Designing a minibinder against a bacterial SnoaL-like domain-containing protein

The binder covers a surface of this SnoaL-like protein where aromatic and aliphatic side chains from strands and helices lie among arginines, bordered by loops that offer hydrogen-bonding partners. All structures and binding outcomes here are computed predictions, not measurements.

Target sequence: MDAVIPVEKQFQAYNNHDLDAFVSCYSTDFMAYRMPNMSPSLQGKEALRTFYQNHRFNNKALRAELISRTLLGNKVFDHEMIYGIYDTPVNSIAVFEVENGLIKTAWFYFE

Starting binder, 74 residues: MDLREIFGDDVDEALRRIRSYLRVQIRVNLGLDLDPSKFEALRAYRNEDGDIMVEFESPSGKIYTINYDHMGIP

Co-folded model of the target and the binder:
């Protein structure tokens, strides 16, 4: 299974603010981490759905720009600039771990 | 609860990030362009899930509660 497939799909869904398409890319037991914090920021697919429904995809200015992408086995490293959350863009790397065609884990790194 | 107890040496940076976030969210959700430097940070605490919560008061007395740990999710 090509790990990039669900990652590219969620990137496009994110920029379309398409909640159902976005959530469909993630496993039921999905976990998100904002590194170096080892406590998860989101636990589970339904927490992901609720968060993006209420706090991200209600914002029409929300947009991600993909700067570069690197593949390493079942992991995808996306360097992104994200607009619409703060009054300045967020510069981050998202590391997605894909299992069985779905995103199981995301680790976010920031400046 | 003292913001420095939660954020330590990072308190000024945390407040700067929250104020940047508030300006955008108030504009998006309420259609208002308020000056977030005029908001007073009241306290910070951890909720039942362990997330850092921060309370701000607007000049009009309205309280805004920010989930700081969720705020940083891309």
């Amino acid at each position: 299974m090509d790990a990039v497939i669900p990652v590219e799909k969620q990137f496009q869904a994110y920029n379309n603010h398409d909640l159902d398409a976005f959530v469909s890319c993630y496993s039921t037991d999905f976990m998100a981490y904002r590194m170096p914090n080892m406590s998860p920021s989101l636990q589970g697919k339904e927490a992901l759905r609720t968060f993006y429904q209420n706090h991200r995809f209600n914002n029409k200015a929300l947009r991600a720009e993909l700067i570069s992408r690197t593949l390493l086995g079942n992991k995808v490293f996306d360097h992104e600039m994200i607009y619409g959350i703060y009054d300045t863009p967020v510069n981050s790397i998202a590391v997605f771990e894909v299992e069985n065609g779905l995103i199981k884990t995301a680790w976010f790194y920031f400046e | 609860m003292d913001l420095r107890e939660i954020f330590g040496d990072d308190v000024d940076e945390a407040l700067r990030r929250i104020r940047s976030y508030l300006r955008v969210q108030i504009r998006v959700n309420l259609g208002l362009d308020l000056d977030p430097s005029k908001f007073e940070a009241l306290r910070a605490y951890r909720n039942e899930d362990g997330d850092i919560m921060v309370e701000f008061e607007s000049p009009s007395g309205k309280i805004y509660t920010i989930n700081y740990d969720h705020m940083g999710i891309p």

The binder's second helix lies along target loop residues Ile85, Tyr86 and Asp87. Its third helix and tail meet target Arg34, Arg56 and several aromatic rings. Each mutant is made from the best design so far, the incumbent, and its replacements carry forward only if it takes over.

1. What does Val28Thr/His70Leu/Gly72Phe/Ile73Trp do? It is predicted to diminish binding. In the binder's tail, Trp73 reaches target Phe108 and Phe110 but leaves Tyr52. Binder Thr28 only grazes target Asn59, and binder Asp69 loses its salt bridge to target Arg34. No single replacement can be blamed from this mutant alone.

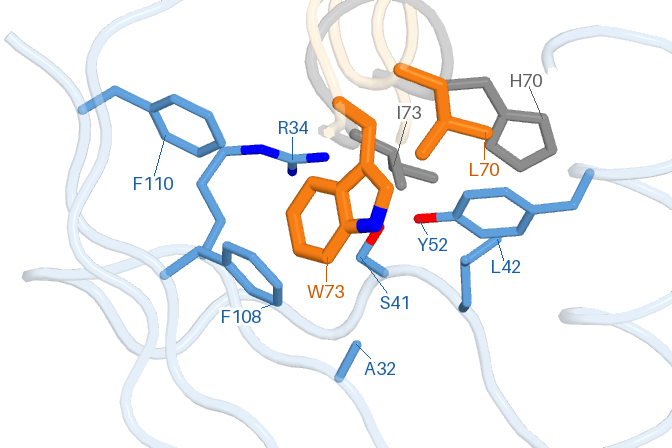
Ile73Trp and His70Leu, with old side chains gray, new ones orange and target residues, including Arg34, Tyr52 and Phe108, blue. Each close-up shows one of several predicted models, with close polar atoms joined by dashes; a bond that most other predictions lack is treated as absent in the text.

2. How does Arg23Lys/Met71Trp fare? The pair is predicted to diminish binding sharply. Binder Met71, in the third helix, rests against target Tyr86. Tryptophan may be too bulky there, but the mutant cannot be placed reliably on the target.

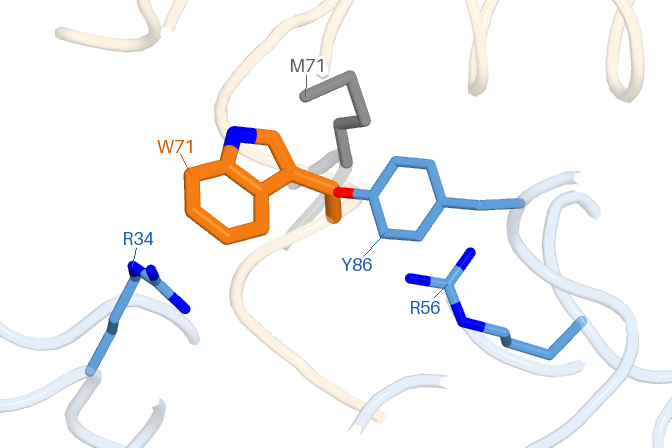
Met71Trp beside target Arg34, Arg56 and Tyr86.

3. What about Ser20Tyr/Met71Leu? This is also predicted to diminish binding greatly, leaving the binder's position uncertain. In the second helix, binder Ser20 hydrogen-bonds to the backbone and side chain of target Asp87, an arrangement that tyrosine's distant hydroxyl probably cannot copy.

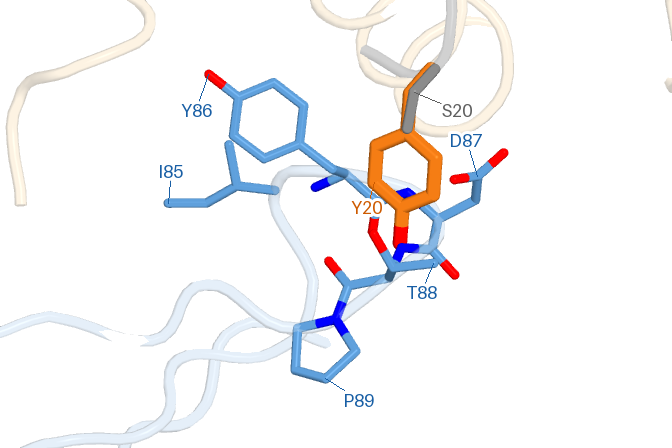
Ser20Tyr, laid onto the earlier design's pose, near target Tyr86, Asp87 and Thr88.

4. Does Pro74Trp suit the binder's last position? No, it is predicted to diminish binding. Like proline, tryptophan touches target Ile82, Phe108 and Phe110, but the backbone hydrogen bond to target Tyr14 disappears, as does the salt bridge to target Arg34. The larger ring may shift the tail.

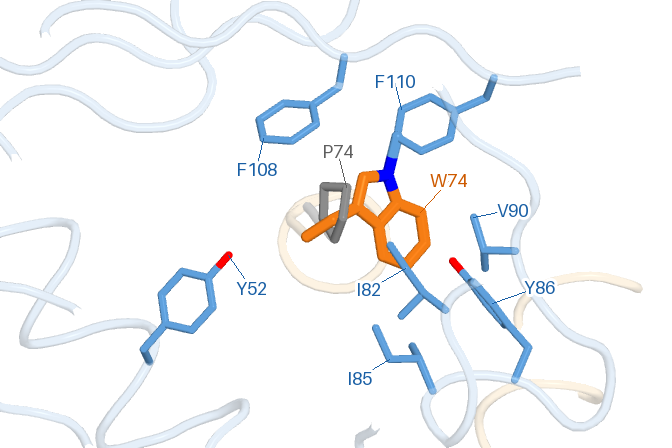
Pro74Trp among target Tyr52, Ile82, Phe108 and Phe110.

5. What happens with Ile73Trp alone? Diminished binding is predicted. Tryptophan keeps contact with target Ser41, Leu42 and Phe51 but trades Tyr52 for Arg34, while binder Asp69 loses its salt bridge and binder Pro74 leaves target Ile82. Isoleucine seems to fit without disturbing its neighbours.

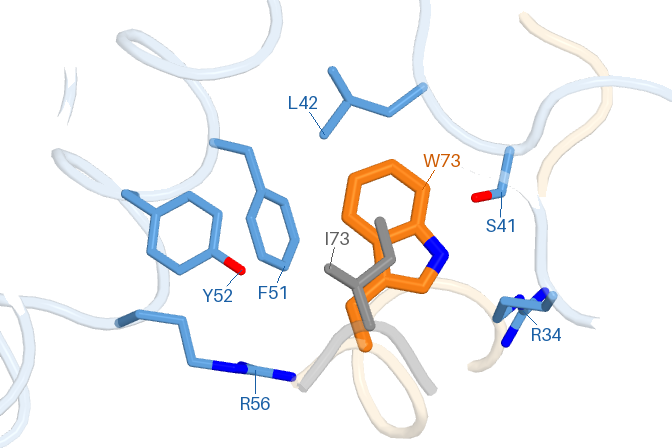
Ile73Trp with target Arg34, Leu42, Phe51 and Tyr52.

6. How does the second helix take Val24Asn? The replacement is predicted to boost binding, and this mutant becomes the incumbent. Asparagine still lies against target Ile85 and Tyr86 and adds hydrogen bonds to the backbone of target Gly84 and Ile85, a plausible source of the gain. Binder Arg23 also gains a salt bridge to target Asp87, although binder Asp69 loses its own.

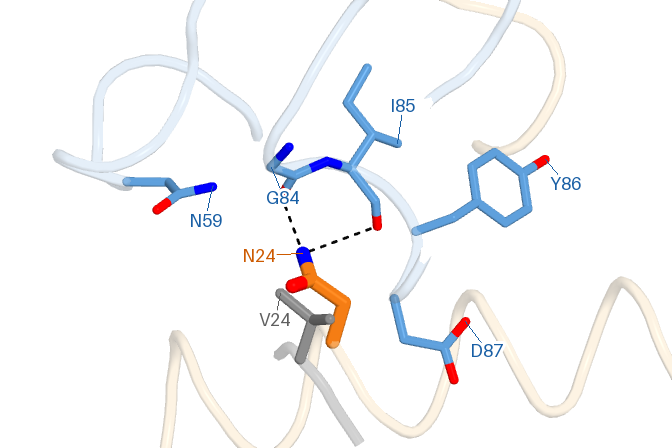
Val24Asn beside target Gly84, Ile85, Tyr86 and Asp87.

7. What follows from Val28Tyr/Ile73Tyr? It is predicted to diminish binding severely, and no dependable complex emerges. Binder Val28 touches target Asn59, and binder Ile73 nestles against target Leu42, Phe51 and Tyr52. Either site may lack room for tyrosine.

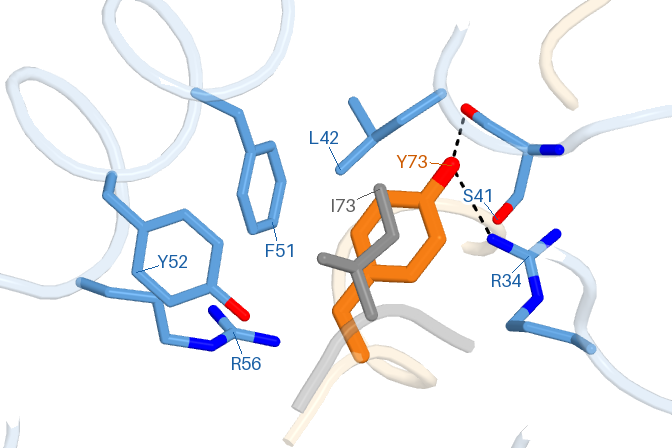
Ile73Tyr with target Leu42, Phe51 and Tyr52.

8. And Ile73Ala/Pro74Glu in the tail? Greatly diminished binding is predicted. Binder Ala73 gives up isoleucine's contacts and touches target Val90 and Phe110 instead. Binder Glu74 forms salt bridges with target Arg34 and Arg56, but these apparently cannot repay the lost hydrophobic packing.

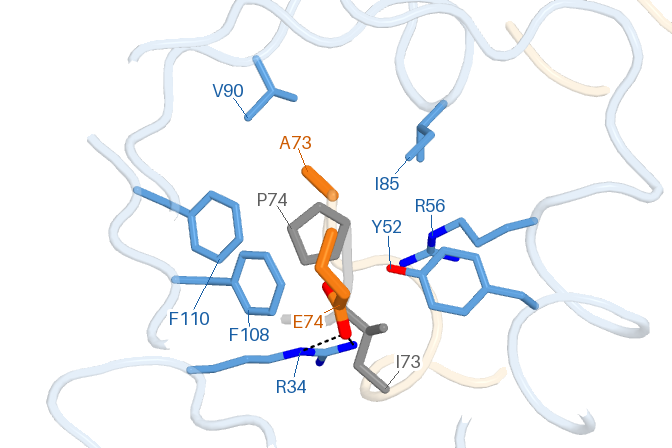
Pro74Glu and Ile73Ala near target Arg34, Arg56, Val90 and Phe110.

9. Does Tyr68Arg make a difference? Yes, it is predicted to diminish binding sharply, with no trustworthy bound arrangement. Binder Tyr68, in the third helix, only brushes target Arg34, so its contacts explain little. Repulsion between the arginines is one possibility.

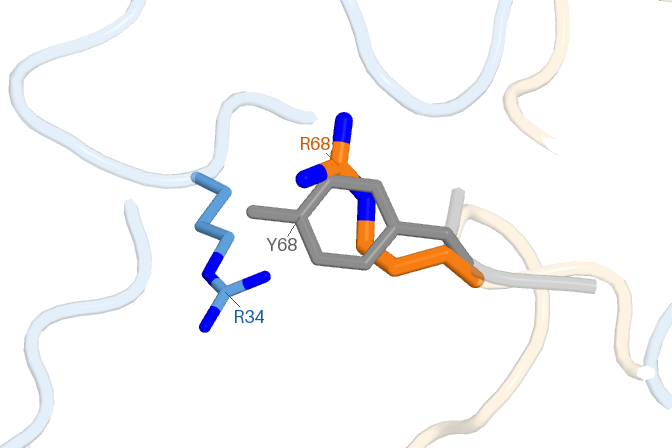
Tyr68Arg, laid onto the earlier design's pose, beside target Arg34.

10. What comes of Gly72Leu in the same helix? It is predicted to boost binding and is carried forward. Glycine scarcely reaches the target, whereas leucine leans on target Arg34, although binder Pro74 loses touch with target Ile82. Added packing and leucine's greater helix preference could both contribute.

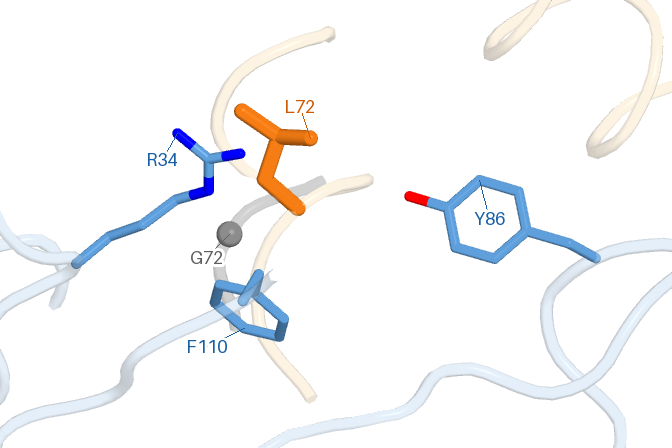
Gly72Leu with target Arg34, Tyr86 and Phe110.

11. How does Gln25Ser/His70Asn compare? The pair is predicted to diminish binding. Binder Asn70 preserves histidine's contacts with target Phe51 and Arg56. Binder Ser25, however, loses glutamine's hydrogen bonds to the backbone of target Gly84 and Ile85, probably because it is too short.

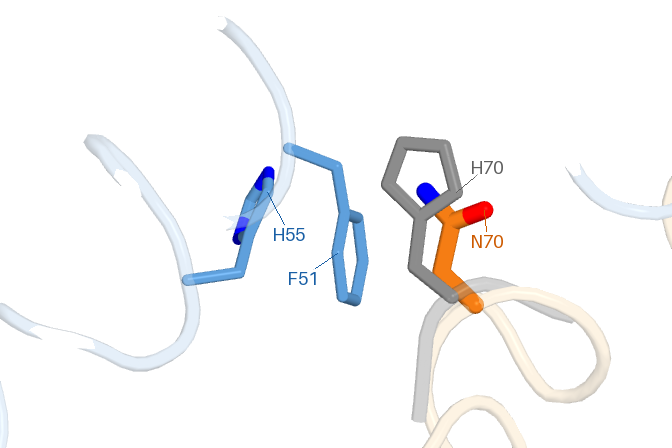
His70Asn beside target Phe51 and His55.

12. What does Arg17Lys/Asn24Val/Arg46Tyr/Met71Ser bring? Together these are predicted to boost binding, making a new incumbent. Binder Ser71 adds a side-chain hydrogen bond to target Tyr86. Binder Lys17 stays on that ring without arginine's close approach to the like-charged target Arg34, and binder Tyr46, in a strand, makes no lasting contact. With valine restored at 24, hydrogen bonds to the backbone of target Gly84 and Ile85 go, while binder Val28 and Asn29 engage target Asn58. The credit cannot be divided.

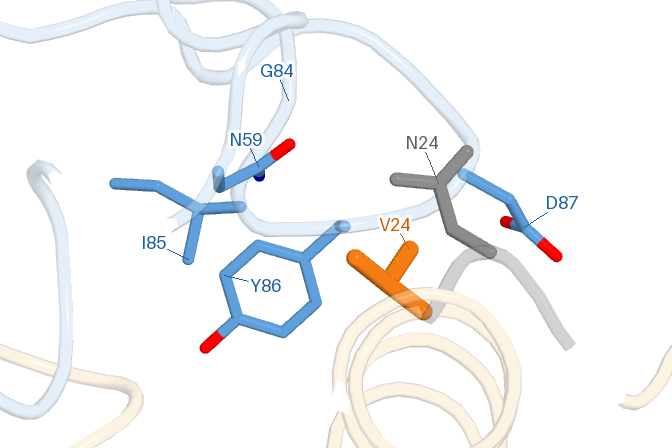
Asn24Val near target Gly84, Ile85, Tyr86 and Asp87.

13. Where does Lys17Glu/Tyr21Gln/Arg23Lys/Leu72Ala lead? It is predicted to diminish binding greatly, and the binder finds no convincing placement. The replaced side chains supply packing against target Ile85, Tyr86 and Arg34 and a salt bridge to target Asp87, so several losses may add up.

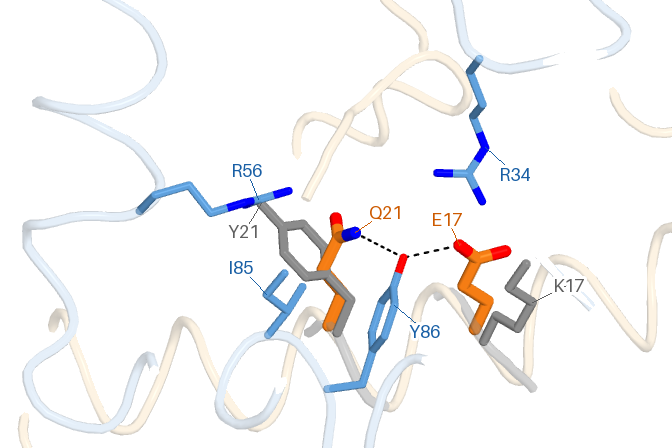
Tyr21Gln and Lys17Glu with target Arg34, Ile85 and Tyr86.

14. What of Val24Ile/Asn29Glu/Ser71Met/Pro74Ala? The prediction is diminished binding. Binder Ile24 keeps valine's contacts, but the other replacements give up, respectively, a hydrogen bond to target Asn58, the side-chain bond to target Tyr86 and packing against target Ile82. Any of these could matter.

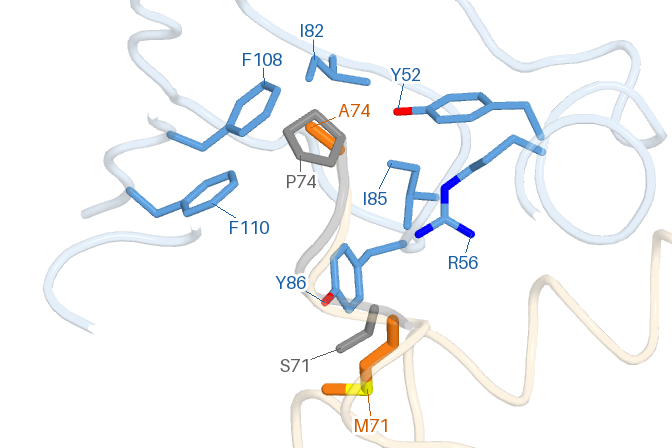
Pro74Ala and Ser71Met near target Ile82, Tyr86, Phe108 and Phe110.

15. How much does Ser20Thr change? It is predicted to diminish binding sharply. Threonine retains a hydroxyl and touches target Asp87, yet loses serine's hydrogen bonds to that residue and its contact with target Tyr86. The extra methyl group may spoil a close fit.

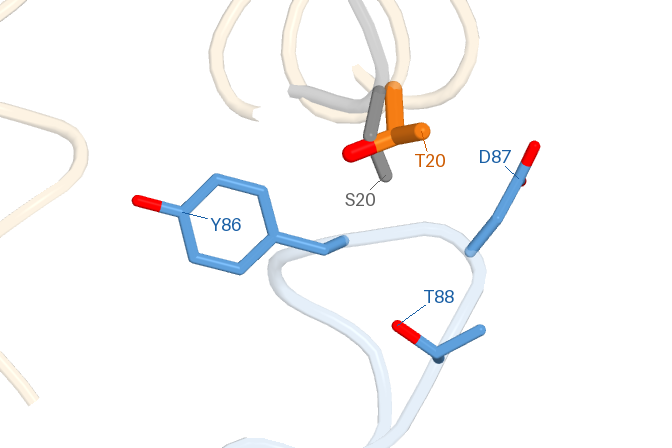
Ser20Thr beside target Tyr86, Asp87 and Thr88.

16. What is the effect of Met1Asp/Asp10Glu, in the binder's loops? The pair is predicted to boost binding, and the mutant takes over as incumbent. Neither position holds a steady contact with the target before or after, so the contacts do not explain the gain.

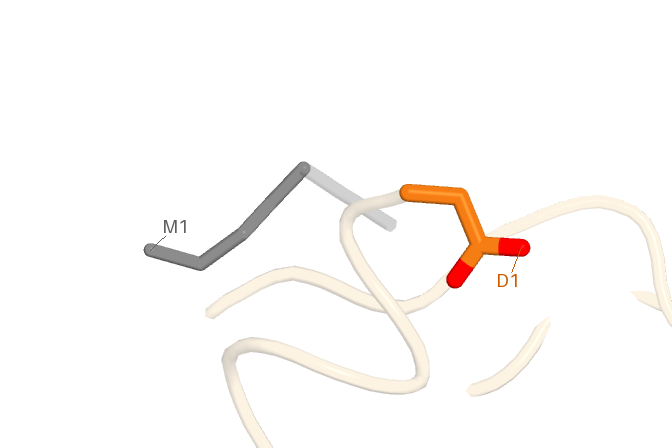
Met1Asp, with the old binder laid onto the new pose and no target residue close enough to draw.

17. Does Val24Ala help? No, it is predicted to diminish binding. Valine spans target Ile85, Tyr86 and Asp87, whereas alanine reaches only Tyr86, and binder Asn29 loses its bond to target Asn58. Alanine appears too small to cover this loop.

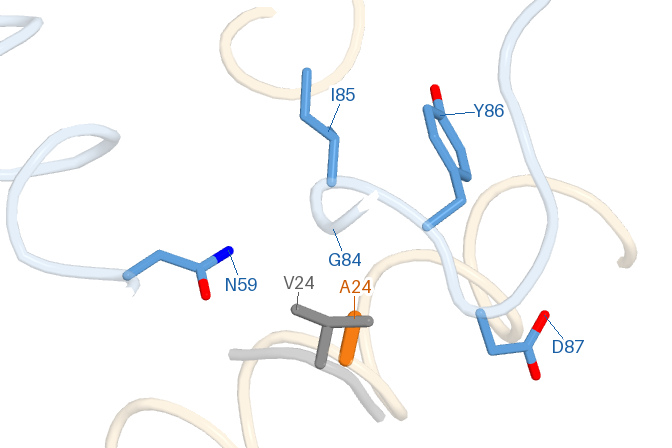
Val24Ala with target Ile85, Tyr86 and Asp87.

18. How does Ser20Leu/Val28His/Asn29Lys/Asp69Gln turn out? It is predicted to diminish binding severely. Binder Leu20 touches target Asp87 and bonds to it backbone to backbone, but lacks serine's hydroxyl. Binder His28 keeps valine's partners, while the hydrogen bond to target Asn58 and the salt bridge to target Arg34 vanish. These polar losses may act together.

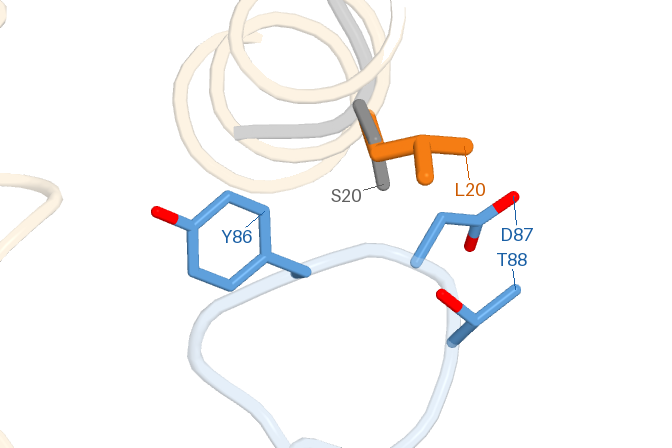
Ser20Leu beside target Tyr86, Asp87 and Thr88.

The best design is mutant 16, which differs from the start by Met1Asp/Asp10Glu/Arg17Lys/Arg46Tyr/Met71Ser/Gly72Leu. Together these are predicted to boost binding greatly, and the interface is modelled with confidence.

Final sequence: DDLREIFGDEVDEALRKIRSYLRVQIRVNLGLDLDPSKFEALRAYYNEDGDIMVEFESPSGKIYTINYDHSLIP

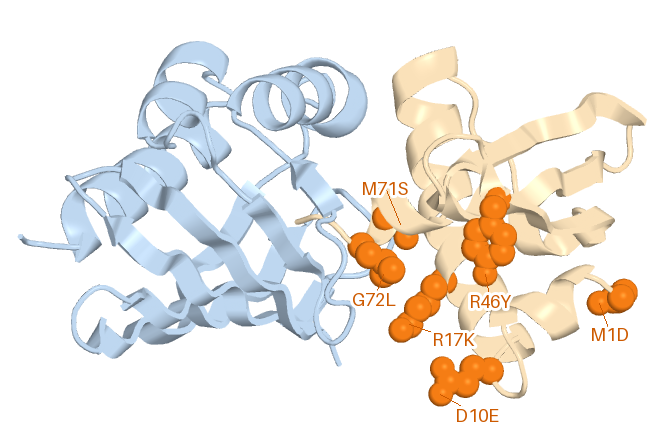
The whole final complex, with the target pale blue, the binder pale orange and side chains that differ from the start as orange spheres.

Along the target loop from Ile85 to Asp87, the predictions favor a binder with a small hydrogen-bonding serine at 20 and a medium-sized side chain at 24. Asparagine beats valine there as a lone replacement, though valine serves in the best design. Binder Tyr21 and Arg23 add packing and a salt bridge, while binder Val28 and Asn29 meet target Asn58.

In the binder's third helix, they favor keeping Tyr68 and placing Leu72 against target Arg34. An acidic residue at 69 and a hydroxyl at 71 complement target Arg34 and Tyr86, though neither is tested alone. In the tail, compact hydrophobic Ile73 and Pro74 suit the target's aromatic patch. The predictions disfavor tryptophan at either of these tail positions, arginine at 68, alanine at 24 and even the modest enlargement of serine to threonine at 20.